# Fitting a helical minibinder to a bacterial nuclease

How can a pair of helices grip a surface that is part oily and part charged? The target, a bacterial nuclease, offers strands and loops on which aromatic rings lie among arginines, lysines and an aspartate. An 84-residue minibinder has to accommodate them all.

Target sequence: MTLKNTYIYNAFVHKVVDGDTFDVTIDLGFSVTSFQRIRLYGIDAYETSLRRGTTPEEKEKGLAAKHLLQERLEGKNVVLETIQDKQGKYGRYLANVYIDGESVADILTKHAFVKQ

Starting binder: LAELEREVVHTENALRFLALNMRVIRRNIRAAQRDIAAGPTEENLDAYADLVDQLQTGRNQRRDLQRQLRRVRREYRRARRLAQ

All complexes here are models, and every binding outcome is a prediction drawn from them, not a measurement. Each mutant is made from, and compared with, the best design so far, called the template. Mutations are always in the binder.

## 1. D50→S

Problem: D50, in helix 2, forms a salt bridge with target R92 and a backbone hydrogen bond to target R37. Is the D50→S mutant predicted to be a stronger binder?

Solution: No, it is predicted to bind about as well, and the template stays. Serine keeps the backbone bond and trades the salt bridge for another hydrogen bond to R37, which may compensate.

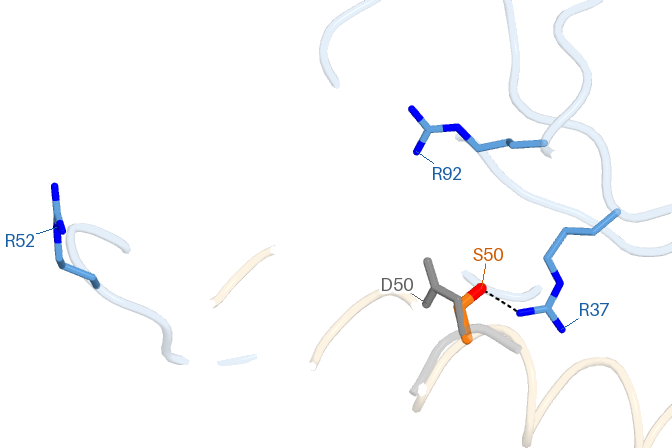
D50→S beside target R37, R52 and R92, with the old side chain gray, the new one orange and target residues blue. Here and below, any dashes link polar atoms that lie close in one sampled model; the text follows the consensus of the predictions, so the two can differ.

## 2. D53→G

Problem: D53, in helix 2, pairs with target K15 and R37 but also lies near the like charge of target D23. In the model, does D53→G tighten or loosen the complex?

Solution: It loosens the modelled complex greatly, leaving no reliable placement for the binder. The lost salt bridges probably outweigh any relief from repulsion, and glycine may also weaken the helix.

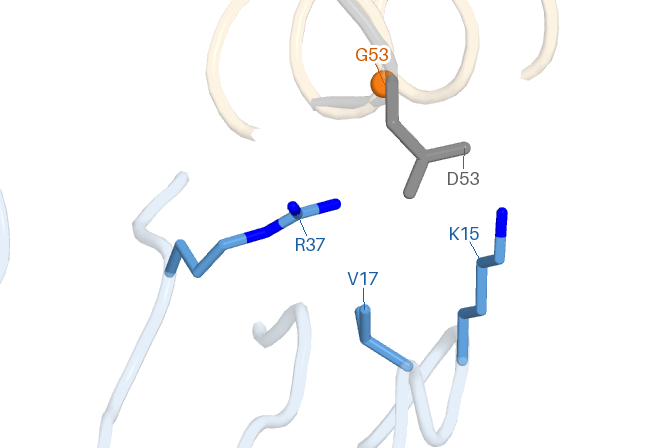
D53→G, overlaid on the template's pose, with target K15, V17 and R37.

## 3. N44→W

Problem: N44, in helix 2, only grazes target Y90. Determine whether N44→W retains, exceeds or falls short of the template's predicted binding.

Solution: It falls far short, and the model settles on no trustworthy arrangement. So faint an original contact explains little, though the large indole may not fit beside Y90.

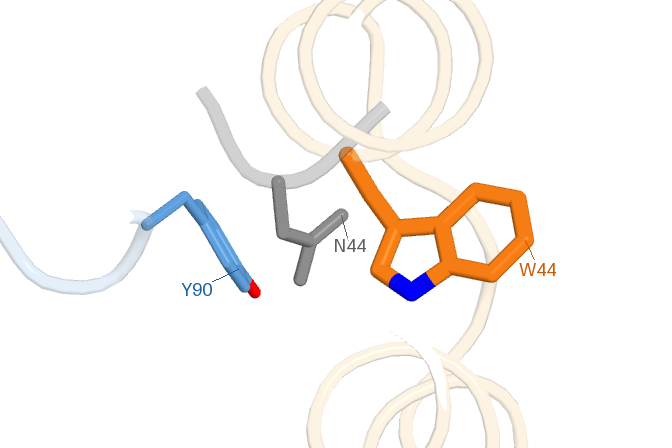
N44→W with target Y90.

## 4. D50→T

Problem: Threonine replaces the binder aspartate that contacts target R37 and R92. Does D50→T make a stronger binder in the prediction?

Solution: No, a much weaker one is predicted, with no dependable pose. Serine also removes the charge and is tolerated, so suspicion falls on threonine's extra methyl group. Branching at the beta carbon can crowd neighbors and suits helices poorly.

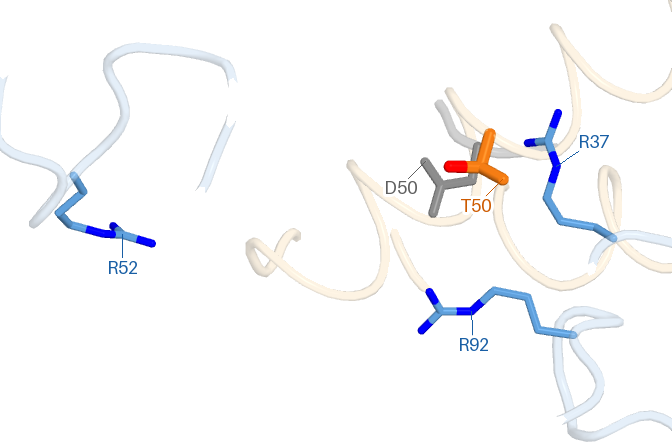
D50→T with target R37, R52 and R92.

## 5. I25→L

Problem: I25, in helix 1, rests against target F35. Does I25→L tighten or loosen the computed complex?

Solution: It loosens the computed complex considerably. Leucine finds no lasting contact, binder N21 loses its packing against target S34 and F35, and binder D50 loses its backbone bond. New contacts, from D50 to target R37 by salt bridge and from binder Q61 to F35, do not make up for this. Shape seems to matter, since the two side chains are equal in size.

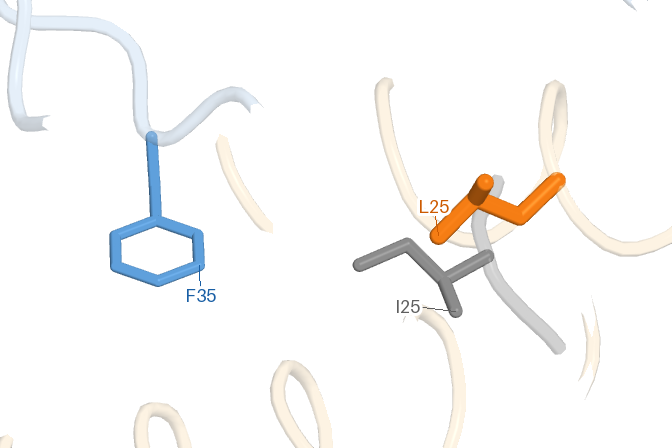
I25→L with target F35.

## 6. T57→Y

Problem: T57, in helix 2, hydrogen-bonds to target D23 and nestles against both it and target F35. Determine whether T57→Y is expected to retain, exceed or fall short of the template's binding.

Solution: It is expected to fall far short, and the binder's position becomes uncertain. Tyrosine still has a hydroxyl, but carries it on a bulky ring that probably overshoots D23.

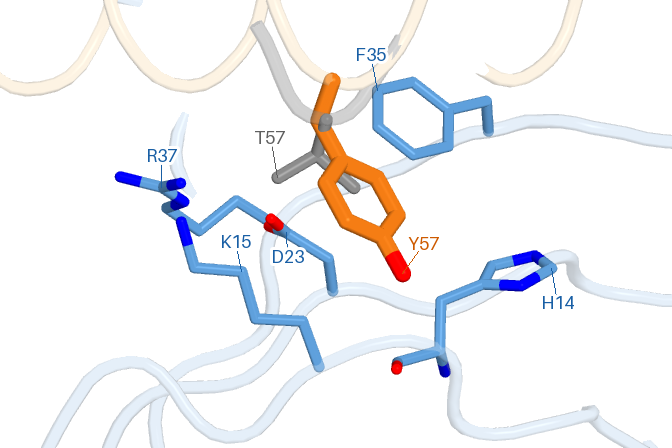
T57→Y with target H14, K15, D23, F35 and R37.

## 7. D50→W

Problem: Tryptophan takes the place of binder D50, next to target R37 and R92. Is the D50→W mutant a stronger binder in the model?

Solution: No, its modelled binding is far weaker, and no convincing complex emerges. Aromatic rings can stack with arginines, but this spot appears too cramped for one.

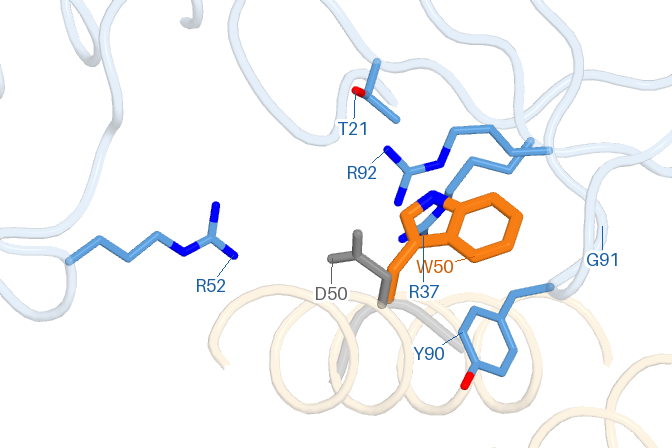
D50→W, overlaid on the template's pose, with target T21, R37, R52, Y90, G91 and R92.

## 8. N21→D

Problem: N21, in helix 1, lies against target S34 and F35 and hydrogen-bonds to the F35 backbone. In the model, does N21→D tighten or loosen the complex?

Solution: It tightens the modelled complex, and this mutant becomes the template. Aspartate makes the same contacts, so they alone do not explain the gain. A carboxylate may accept the backbone hydrogen bond more strongly, or favor a site rich in positive charge.

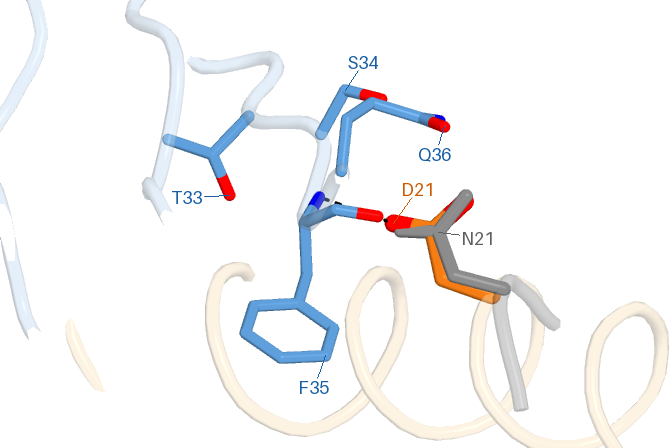
N21→D with target T33, S34, F35 and Q36.

## 9. D50→I

Problem: In the new template, binder D50 forms salt bridges with target R37 and R92 and keeps its backbone bond. Determine whether D50→I retains, exceeds or falls short of this template's predicted binding.

Solution: It falls short. Isoleucine preserves the backbone bond and reaches target V17, but the salt bridges vanish and binder T57 lets go of target D23. Branching may again be a burden. The penalty is milder than threonine's, though the templates differ.

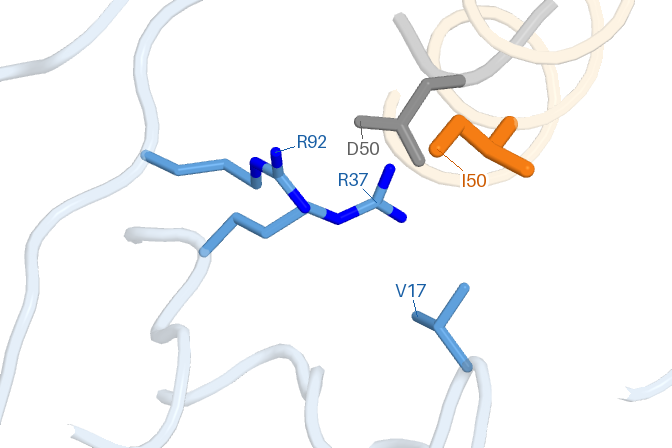
D50→I with target V17, R37 and R92.

## 10. L51→E

Problem: L51, in helix 2, leans on the ring of target Y90. Is the L51→E mutant expected to be a stronger binder?

Solution: No, it is expected to be far weaker, and the model cannot place it with confidence. The mutation probably swaps a favorable hydrophobic contact for a charge that is costly to shield from water.

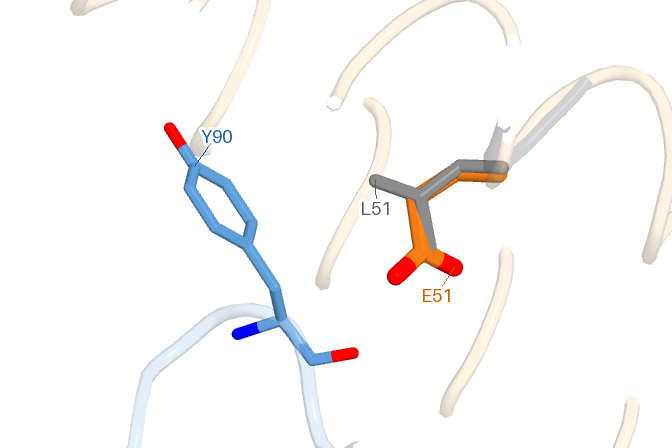
L51→E, overlaid on the template's pose, with target Y90.

## 11. D21→W

Problem: Binder D21 touches target S34 and F35 and bonds to the F35 backbone. Does D21→W tighten or loosen the predicted complex?

Solution: It loosens the predicted complex sharply. Tryptophan keeps the backbone bond and the F35 contact, but no longer touches S34. Binder I25 and Q54 both lose hold of F35, and binder D53 moves away from target D23. The big ring seems to displace neighbors that asparagine and aspartate leave in place.

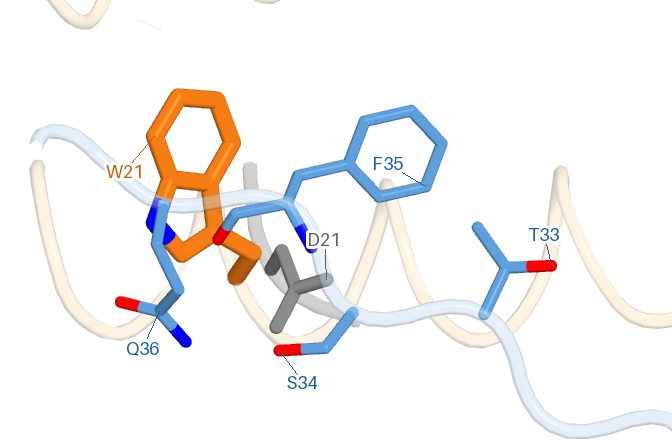
D21→W with target T33, S34, F35 and Q36.

## 12. D46→E

Problem: D46, in helix 2, forms a salt bridge with target R52. Determine whether D46→E retains, exceeds or falls short of the template's computed binding.

Solution: It roughly retains the computed binding, and the template is unchanged. Glutamate gives up the salt bridge and just brushes target R51, while binder T57 gains contact with target H14. A negative charge near these loop arginines may be enough without exact pairing.

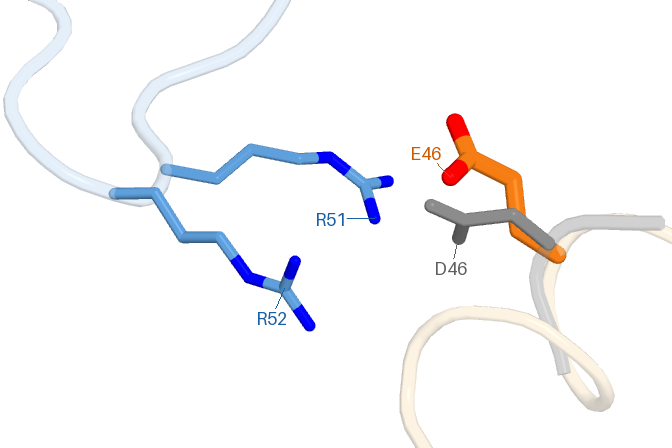
D46→E with target R51 and R52.

## 13. L51→K

Problem: Lysine replaces the binder leucine that sits against target Y90. Is the L51→K mutant predicted to be a stronger binder?

Solution: No, it is predicted to be much weaker, with no secure docking position. Since charges of both signs fare badly here, the likeliest common cause is the loss of leucine's nonpolar surface.

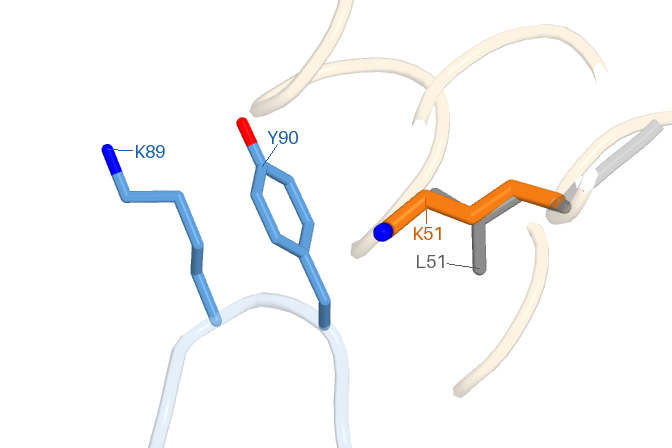
L51→K, overlaid on the template's pose, with target K89 and Y90.

## 14. D46→Y

Problem: Tyrosine replaces binder D46, the partner of target R52. In the model, does D46→Y tighten or loosen the complex?

Solution: It loosens the modelled complex severely, leaving the pose unresolved. Glutamate loses the salt bridge without harm, so lost charge, added bulk or both are more plausible causes.

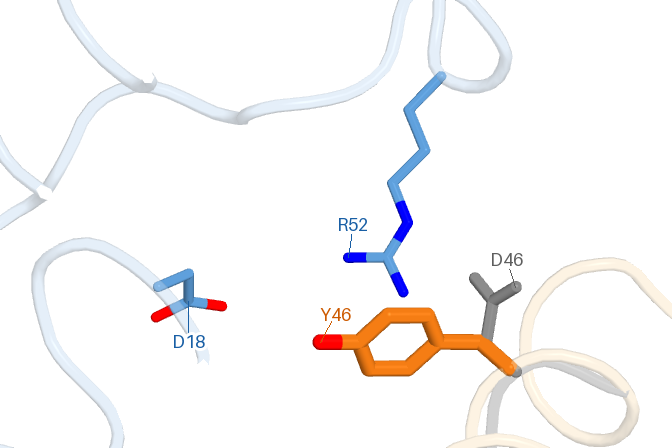
D46→Y, overlaid on the template's pose, with target D18 and R52.

## 15. L18→V

Problem: L18, in helix 1, presses against target F35. Determine whether L18→V retains, exceeds or falls short of the template's predicted binding.

Solution: It falls far short, and the model yields no credible pose. Valine is also hydrophobic, but it may be too short to reach the ring, and it is a poorer helix former.

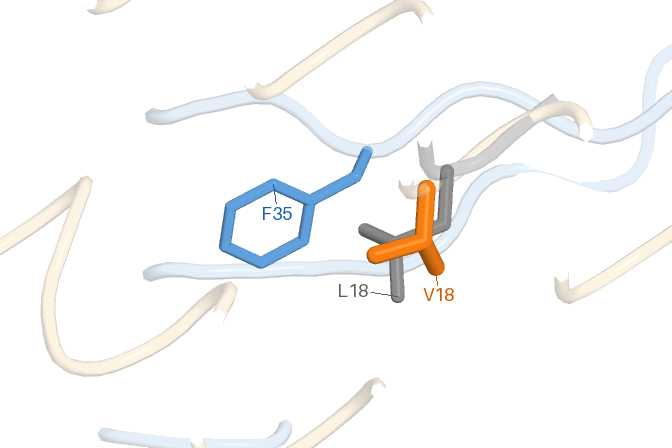
L18→V, overlaid on the template's pose, with target F35.

## 16. D35→E

Problem: Binder D35, in helix 1, forms a salt bridge with target K89 and a hydrogen bond to target Y90. Is the D35→E mutant a stronger binder in the model?

Solution: No, its modelled binding is far weaker. The binder shifts, glutamate holds no consistent contact, and binder A32 parts from Y90. The charge is unchanged, so the extra methylene probably puts it out of register with both partners.

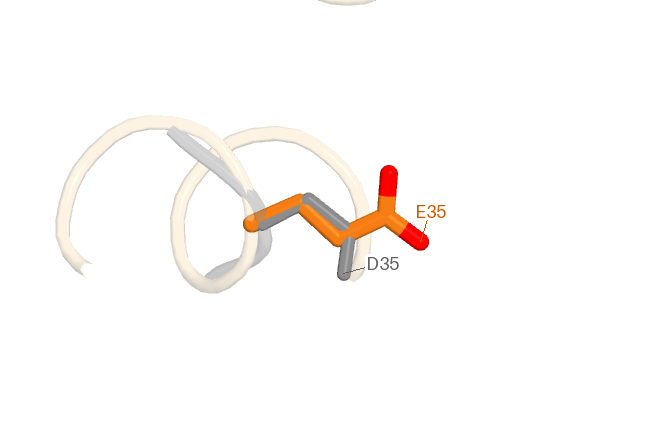
D35→E, with the template overlaid on the mutant's pose and no target residue near enough to draw.

## 17. Q61→Y

Problem: Q61, in helix 2, touches and hydrogen-bonds to target H14. Does Q61→Y tighten or loosen the computed complex?

Solution: It tightens the computed complex, and this mutant becomes the template. Tyrosine loses the hydrogen bond but stays against H14. Its broad ring may offer the histidine a better packing surface than a flexible amide does.

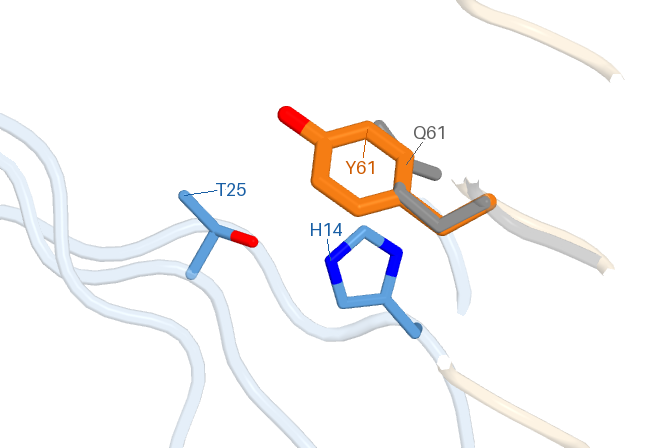
Q61→Y with target H14 and T25.

## The resulting design

The best design carries N21→D and Q61→Y. It is predicted to bind far better than the starting binder, and its interface is modelled with confidence.

Final binder: LAELEREVVHTENALRFLALDMRVIRRNIRAAQRDIAAGPTEENLDAYADLVDQLQTGRNYRRDLQRQLRRVRREYRRARRLAQ

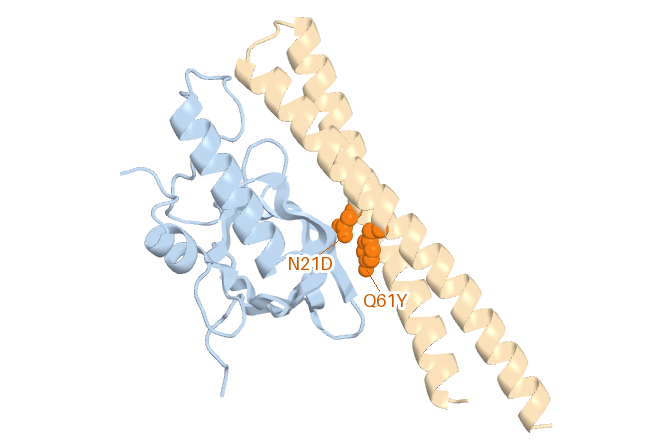
The final complex, with the target pale blue, the binder pale orange and the side chains that differ from the start as orange spheres.

## What this target wants

The predictions favor close-fitting side chains around two target rings, F35 and Y90. At F35, they prefer binder L18 and I25 to even similar hydrophobic residues, and a compact D21 that bonds to the target backbone. At Y90, they favor a nonpolar L51 and a short, acidic D35 that also reaches target K89. Binder F17, N28, A32, E42, A47 and Q54 make contacts too, but are untested.

Along helix 2, the models favor D53 between target K15 and R37, a small T57 bonded to target D23, and an aromatic Y61 against target H14. Facing the target's arginines, binder position 46 accepts aspartate or glutamate, and position 50 accepts aspartate or serine.

The predictions argue against large rings at binder positions 21, 44, 46, 50 and 57, beta branching at 18 and 50, charge at 51, glycine at 53 and a longer acid at 35.